Engineer: The target is an SCP2 domain-containing protein: MVKFLSEEWLEQCKRYMHEKLDPEKDLKNVTTSLLGVVEHIPPENSTMNFYLNIDNGKLTDFTVSSGDSYEKEAEFVIMGSYGTFRGILKGETNMTIALLKNRLKLQGNKIKALRLMKPLDGVIASLREVTDEFEE

The starting antibody Fv, numbered sequentially along its heavy (H:) and light (L:) chains, is: VH: EVQLVQSGAEVKKPGSSVKVSCKASGGTFSNLLISWVRQAPGQGLEWMGAIIVVDGSTNYAQKFQGRVTITADESTSTAYMELSSLRSEDTAVYYCARSLEGEIGIVYWGQGTLVTVSS VL: NFMLTQPHSVSESPGKTVTISCTRSSGSFDESDVQWYQQRPGSAPTTVIYEDNKRPSGVPDRFSGSIDSSSNSASLTISGLKTEDEADYYCQSYDISLELSVFGGGTKLTVL

Here is the predicted structure of the unmutated complex.
Amino acid sequence: MVKFLSEEWLEQCKRYMHEKLDPEKDLKNVTTSLLGVVEHIPPENSTMNFYLNIDNGKLTDFTVSSGDSYEKEAEFVIMGSYGTFRGILKGETNMTIALLKNRLKLQGNKIKALRLMKPLDGVIASLREVTDEFEE
Amino acid sequence: EVQLVQSGAEVKKPGSSVKVSCKASGGTFSNLLISWVRQAPGQGLEWMGAIIVVDGSTNYAQKFQGRVTITADESTSTAYMELSSLRSEDTAVYYCARSLEGEIGIVYWGQGTLVTVSS
Amino acid sequence: NFMLTQPHSVSESPGKTVTISCTRSSGSFDESDVQWYQQRPGSAPTTVIYEDNKRPSGVPDRFSGSIDSSSNSASLTISGLKTEDEADYYCQSYDISLELSVFGGGTKLTVL
């Protein structure tokens, strides 16, 4: 019902993060930004991106857009196939392992990124609870 | 050219402290993970701890917790390992080692610093 | 915490192939990687394999690394053995949190 990268998915993720995640306890008052580039999306082999910004543990921006032109600057840019992101959301792997094994390309400091992924593992697992459907 | 150049050999008395330096060249120092590893005579390699230079965060092996302090000085591209309350069992060659820039695994090694603890 | 277990020694003849094992007690090699170091007597260690199977510049391609996920083990394979390959070999891995790094006990390779 809630399809990955859809407008409904985006709205449910925002609501979940506002309602369920404590800025200090769950997100450790982190300040960061992430641009995710999702390539090879079925059926049209399209590209979409998502951007999030967290300021002292508070989600201040979370958007999804199409195409491969990016106007936003982020501390970290991760790039990979739709299948890789789907695998992360289905619990078949995690983002930390995907970065370590180069299944996601990273722009940004890899050492810093890997350290930040541990506090955010719970967030990614929570997004799994929201996401019901993927493109096939 | 990547190099790790360590300070010279030291002879110390039990109960004292030693501070070994490790000057890194080649690449951007702040992007490194610097590890400290020791090797007692006739023994294997033993991890002591590491520092992530960009934010100064450290992790220490439980065996050395409370006795080891690892620091980095970005202005000189130098890491330091200080081991306190020395005992004769701390006689070893102490190595610094580093990752590739922006990576984790140890790839380059310093030449080693012999620390001898004797009365 | 985890341990890395290596055989104490291995031996093989010049020109042959040897494999040195490294078994991880807990946590998966799939959640981290493995490095391999060569240490000749009286010398500092040098890296022969990093990130499971990559060779630093200058390391000959007769050195190779692999992971077996089912047994949670890593292997260093040296083909075309030469007498200068006689050394101690250490595997190393870390916890993905970077809170812990561990060396194997080392394997003495003798080239007979």

Analyst: All the structures and binding effects discussed here are computed predictions, not measurements.

Engineer: What does H:Leu33→Gln, in CDR-H1, do?

Analyst: It is expected to hurt. A hydrophobic side chain becomes a polar amide, but neither design has a reliably modelled position on the target, so contacts cannot explain the loss. The starting design remains the incumbent, our best so far.

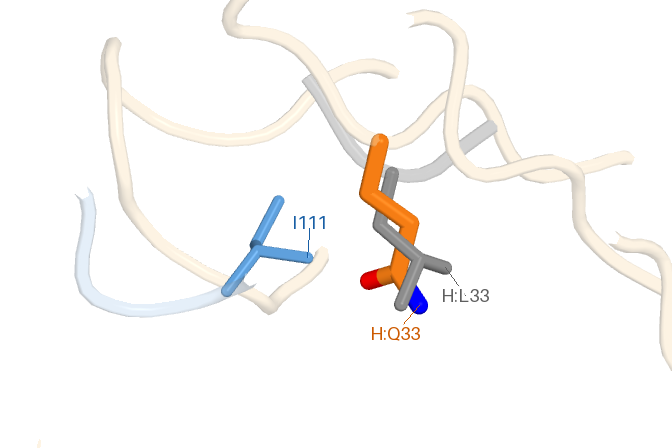
H:Leu33→Gln near target Ile111, with the old side chain gray, the new one orange and the target residue blue. Only one of the repeated predictions is pictured each time, with dashes for its possible hydrogen bonds; a bond that most other predictions lack is treated as absent in the text.

Engineer: How about H:Leu33→Met/H:Gly102→Ile/L:Glu31→Val, across CDR-H1, CDR-H3 and CDR-L1?

Analyst: This combination is also expected to hurt. It adds hydrophobic bulk and removes a negative charge, yet the docking stays uncertain, and no single mutation can be blamed.

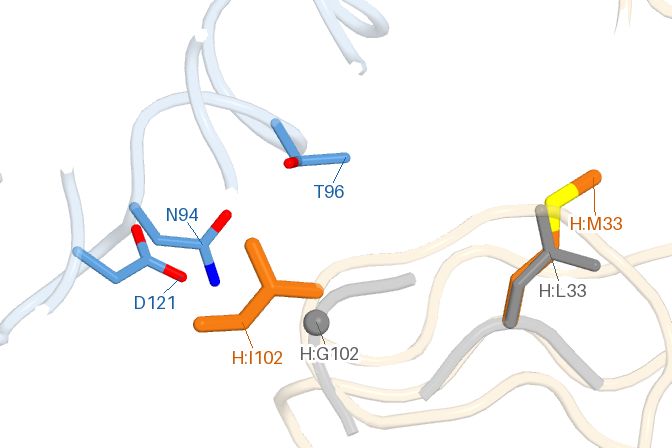
H:Gly102→Ile/H:Leu33→Met with target Asn94, Thr96 and Asp121, the old binder superimposed on the new pose.

Engineer: And L:Phe29→Asp, in CDR-L1?

Analyst: The prediction is that it hurts. An aromatic ring gives way to a small acid, with no trustworthy complex to show why that matters.

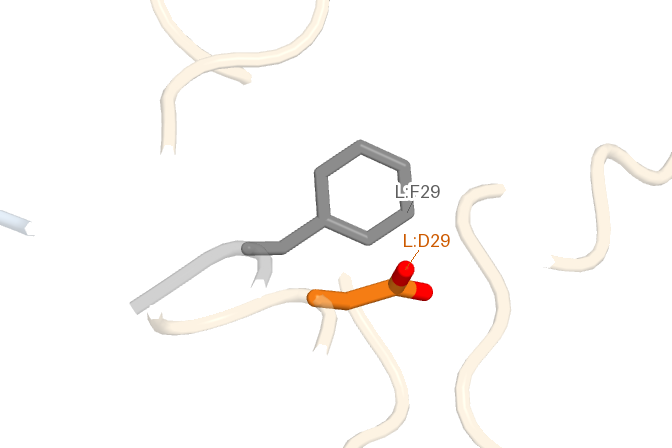
L:Phe29→Asp, the old binder superimposed on the new pose, with no target residue near enough to draw.

Engineer: What about L:Ser32→Ile, in the same loop?

Analyst: Expect it to hurt, leaving the incumbent in place. Trading a small hydroxyl side chain for a branched hydrocarbon does not settle how the antibody docks.

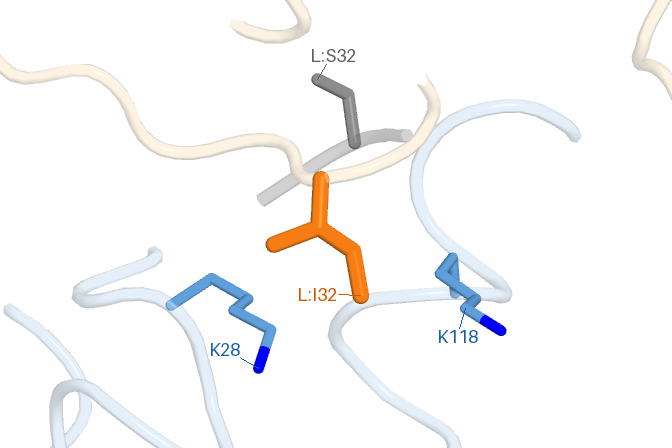
L:Ser32→Ile with target Lys28 and Lys118, the old binder superimposed on the new pose.

Engineer: What comes of H:Leu32→Phe/H:Ile52→Leu/H:Gly102→Asn, one in each heavy-chain CDR?

Analyst: Together they are expected to help greatly, and this becomes the incumbent. A well-defined complex now appears. H:Asn102 lies against the target's loop residues Gly108 and Asn109, hydrogen-bonds to Asn109, and makes a backbone-to-backbone hydrogen bond with target Lys110. H:Leu52 rests on Ile111 in a target helix, while H:Phe32 has no consistent contact.

Asparagine offers an amide and is less flexible than glycine, which may help anchor CDR-H3, but this trial cannot divide the credit.

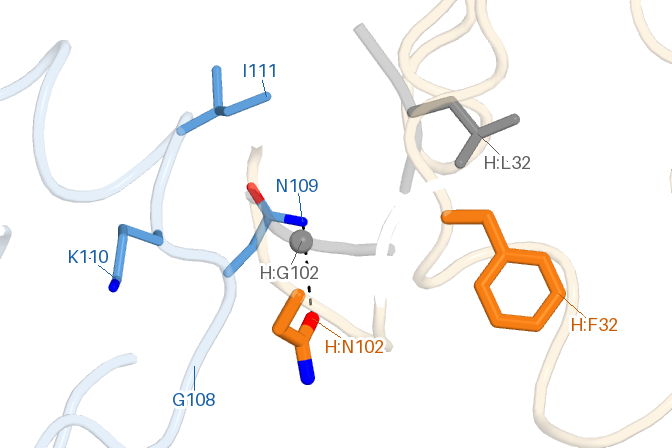
H:Gly102→Asn/H:Leu32→Phe with target Gly108, Asn109, Lys110 and Ile111.

Engineer: From that design, what does H:Leu52→Ile/L:Asp30→Asn/L:Glu51→Lys do?

Analyst: It is expected to hurt and is not kept. In CDR-L2, L:Glu51 hydrogen-bonds to target Asn102; lysine instead puts a positive charge near target Lys110, a plausible source of repulsion. H:Ile52 keeps target Ile111 and also reaches Arg115, and L:Asn30 skims target Ile97 and Lys101 as the aspartate does.

H:Asn102 rearranges too, exchanging its hydrogen bonds for new ones to the backbone of target Gly108 and Lys110, so the cause is not isolated.

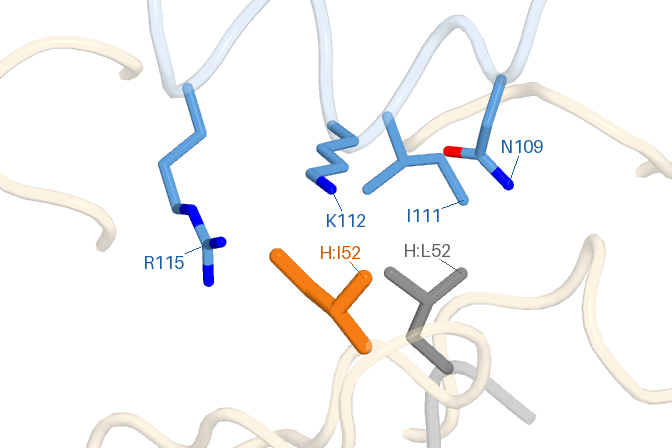
H:Leu52→Ile with target Asn109, Ile111, Lys112 and Arg115.

Engineer: How does H:Leu33→Gln fare on this incumbent?

Analyst: Here it is expected to hurt badly. The leucine sits against target Ile111, and with glutamine the complex is no longer reliably placed. An amide probably makes a poor partner for that hydrophobic side chain.

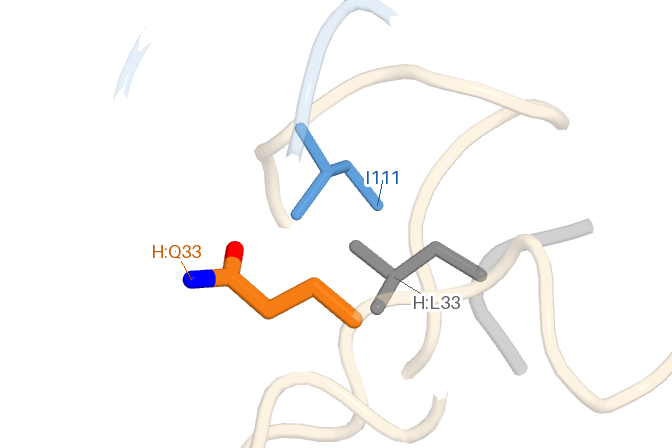
H:Leu33→Gln beside target Ile111.

Engineer: And H:Leu33→Phe/H:Asp55→Gln/L:Asp30→Gln?

Analyst: That set is expected to hurt severely. In the incumbent, H:Leu33 meets target Ile111, H:Asp55 in CDR-H2 forms a salt bridge with target Arg115, and L:Asp30 only brushes the target. The variant's docking is uncertain. Losing the charge pair or crowding Ile111 with a ring could each contribute.

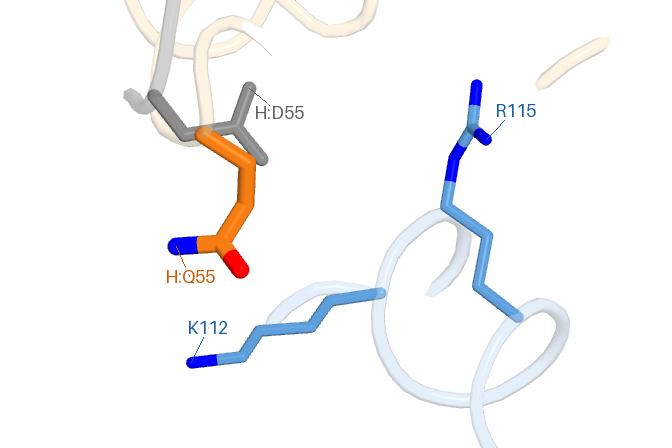
H:Asp55→Gln with target Lys112 and Arg115.

Engineer: What about H:Leu33→Ala/H:Asn102→Glu/L:Asp33→Ser?

Analyst: They are expected to hurt a great deal, and no dependable complex remains. Alanine has less reach toward target Ile111, and glutamate lacks the hydrogen-bond-donating amide that asparagine offers the target loop. L:Asp33, in CDR-L1, only grazes target Lys101 beforehand. The separate effects are unresolved.

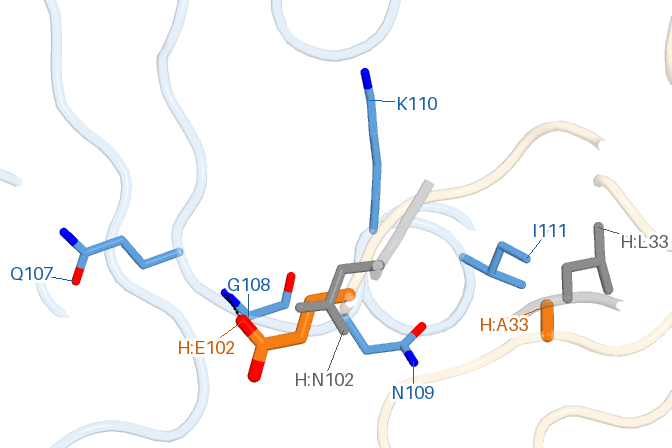
H:Asn102→Glu/H:Leu33→Ala with target Gln107, Gly108, Asn109, Lys110 and Ile111.

Engineer: What does L:Ser32→Arg do?

Analyst: On its own, it is expected to hurt badly. The serine has a backbone-mediated hydrogen bond with target Lys101, while the arginine variant finds no clear placement. A long, positive side chain may be both too bulky and unfavorably charged beside that lysine.

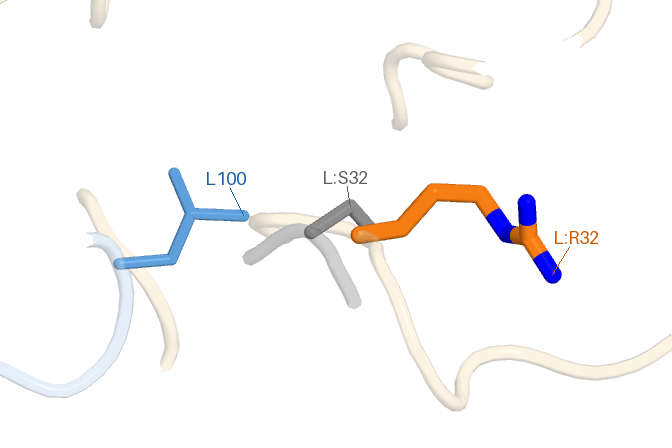
L:Ser32→Arg with target Leu100, the variant superimposed on the earlier design's pose.

Engineer: How about H:Leu33→Asp/H:Ile104→Arg/L:Ser32→Lys?

Analyst: Expect these to hurt severely. H:Ile104, in CDR-H3, nestles against target Lys110 and Ile111 in the incumbent, and the other two residues hold the Ile111 and Lys101 contacts. With all three charged, the docking becomes unreliable. Lost hydrophobic packing and repulsion from the target's lysines are both plausible.

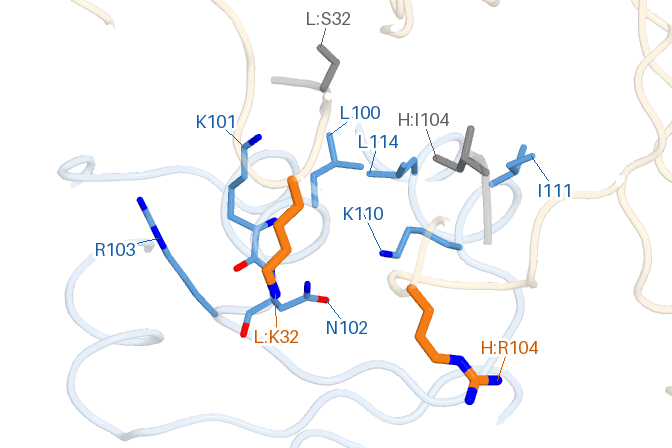
H:Ile104→Arg/L:Ser32→Lys with target residues including Leu100, Lys101, Lys110 and Ile111, the variant superimposed on the earlier design's pose.

Engineer: And H:Asp55→Ser?

Analyst: This mutation is expected to hurt greatly. Serine cannot reproduce the salt bridge to target Arg115, and the complex loses its defined arrangement. Since nothing else is mutated, that charge pair looks like an important anchor.

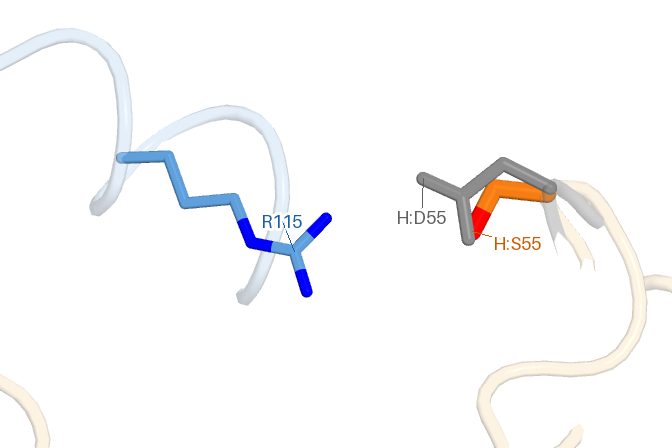
H:Asp55→Ser with target Arg115, the variant superimposed on the earlier design's pose.

Engineer: What does L:Asp33→Ser do by itself?

Analyst: It is expected to help greatly and joins the incumbent. The aspartate's glancing contact with target Lys101 becomes an equally faint one with Leu100, which hardly explains the gain. Elsewhere, though, L:Ile96 in CDR-L3 now leans on target Thr96 and Leu100, and H:Val54 in CDR-H2 meets target Lys112.

The smaller, neutral residue may let the antibody seat more closely. Its benefit was hidden when it came with H:Leu33→Ala/H:Asn102→Glu, so a losing combination can contain a useful mutation.

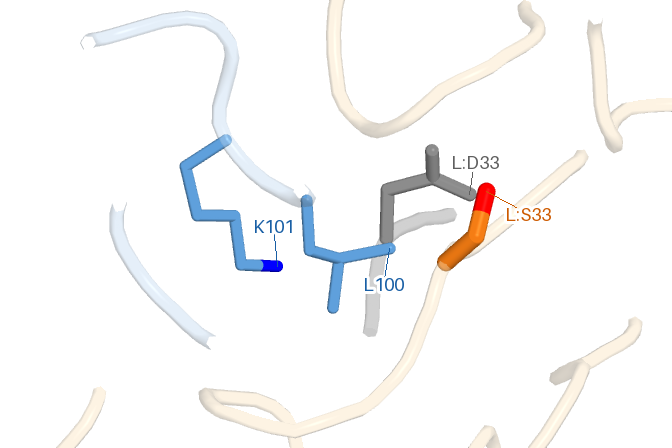
L:Asp33→Ser with target Leu100 and Lys101.

Engineer: From there, what about H:Leu33→Arg?

Analyst: It is expected to make little difference, and the incumbent keeps leucine. Arginine still lies against target Ile111, although H:Asn102 loses its hydrogen bond to target Asn109. Arginine's long hydrocarbon stem may stand in for leucine better than glutamine's shorter one, but those mutations were tried on different backgrounds.

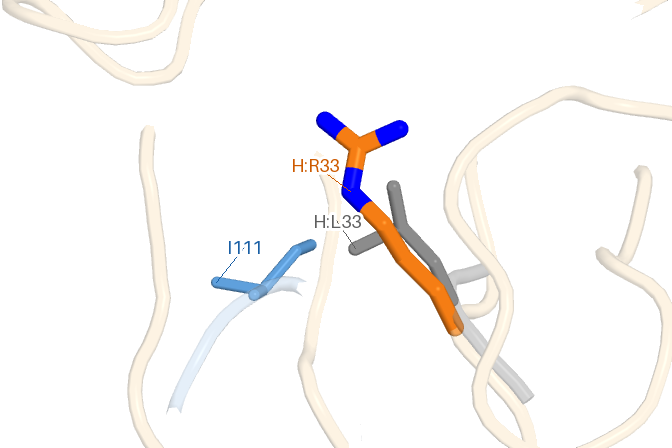
H:Leu33→Arg beside target Ile111.

Engineer: How does H:Asn102→Lys fare?

Analyst: The expectation is that it hurts badly. Lysine still touches target Asn109 and keeps the backbone bond with Lys110, but loses the Gly108 contact and the hydrogen bond to Asn109. Target Arg115 also loses its salt bridge with H:Asp55 and hydrogen bond with H:Ser57, and H:Ile104 comes off target Lys110.

L:Leu98 gains contact with target Leu114 and a backbone hydrogen bond with Arg115, apparently too little to compensate. The longer, positive side chain seems to shift the wider interface.

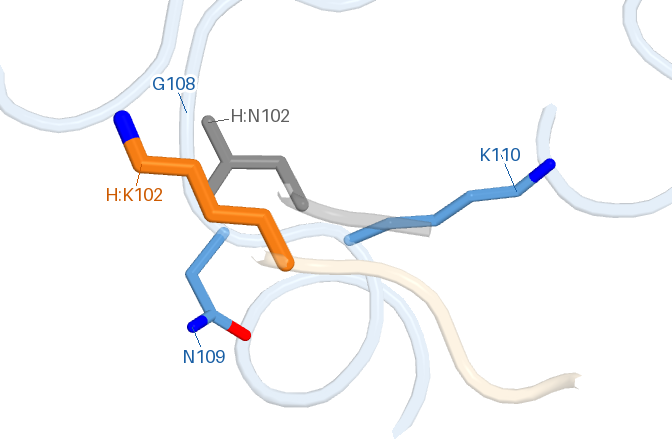
H:Asn102→Lys with target Gly108, Asn109 and Lys110.

Engineer: And H:Leu33→Asp/H:Asn102→Gly/L:Leu100→Ile?

Analyst: This trio is expected to hurt severely, leaving no credible docking. It replaces a hydrophobic partner of target Ile111 with a short acid and removes the side chain that fits the target loop. L:Leu100, in CDR-L3, has no persistent target contact, so the heavy-chain mutations are likelier causes, though neither is isolated.

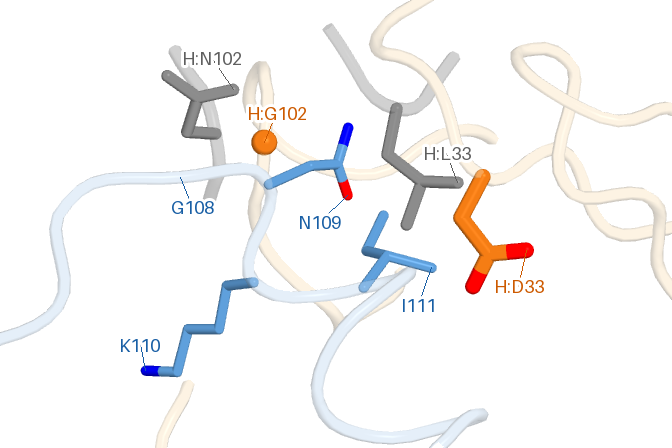
H:Asn102→Gly/H:Leu33→Asp with target Gly108, Asn109, Lys110 and Ile111.

Engineer: Which design is best overall?

Analyst: The one carrying H:Leu32→Phe/H:Ile52→Leu/H:Gly102→Asn/L:Asp33→Ser. These mutations are expected to help greatly relative to the start, and the interface is modelled with confidence.

Its sequence is: VH: EVQLVQSGAEVKKPGSSVKVSCKASGGTFSNFLISWVRQAPGQGLEWMGAILVVDGSTNYAQKFQGRVTITADESTSTAYMELSSLRSEDTAVYYCARSLENEIGIVYWGQGTLVTVSS VL: NFMLTQPHSVSESPGKTVTISCTRSSGSFDESSVQWYQQRPGSAPTTVIYEDNKRPSGVPDRFSGSIDSSSNSASLTISGLKTEDEADYYCQSYDISLELSVFGGGTKLTVL

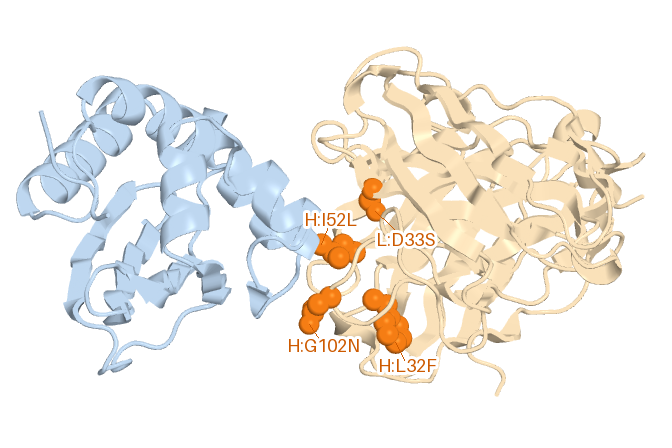
The whole final complex, target pale blue and binder pale orange, with side chains that differ from the start as orange spheres.

Engineer: What does this target want from a binder?

Analyst: The predictions favor acids facing its positively charged helices. H:Asp55, paired with target Arg115, has the most direct support. The final model also pairs L:Glu99 with target Arg115, H:Glu103 and L:Glu51 with target Lys110, and L:Asp52 with target Lys101.

Among those charges, they favor hydrocarbon contact: H:Leu33, H:Leu52 and H:Ile104 around target Ile111, and L:Ile96 against target Thr96, Leu100 and Leu114. They also favor the compact amide of H:Asn102 at the target's Gly108–Asn109 loop, and small, neutral side chains at L:Ser32 and L:Ser33.

They disfavor removing the H:Asp55 charge, putting glutamine in place of H:Leu33, or introducing long positive side chains at L:Ser32 or H:Asn102. Positive charge at L:Glu51 or H:Ile104 also looks unfavorable, though that evidence comes only from combined mutations.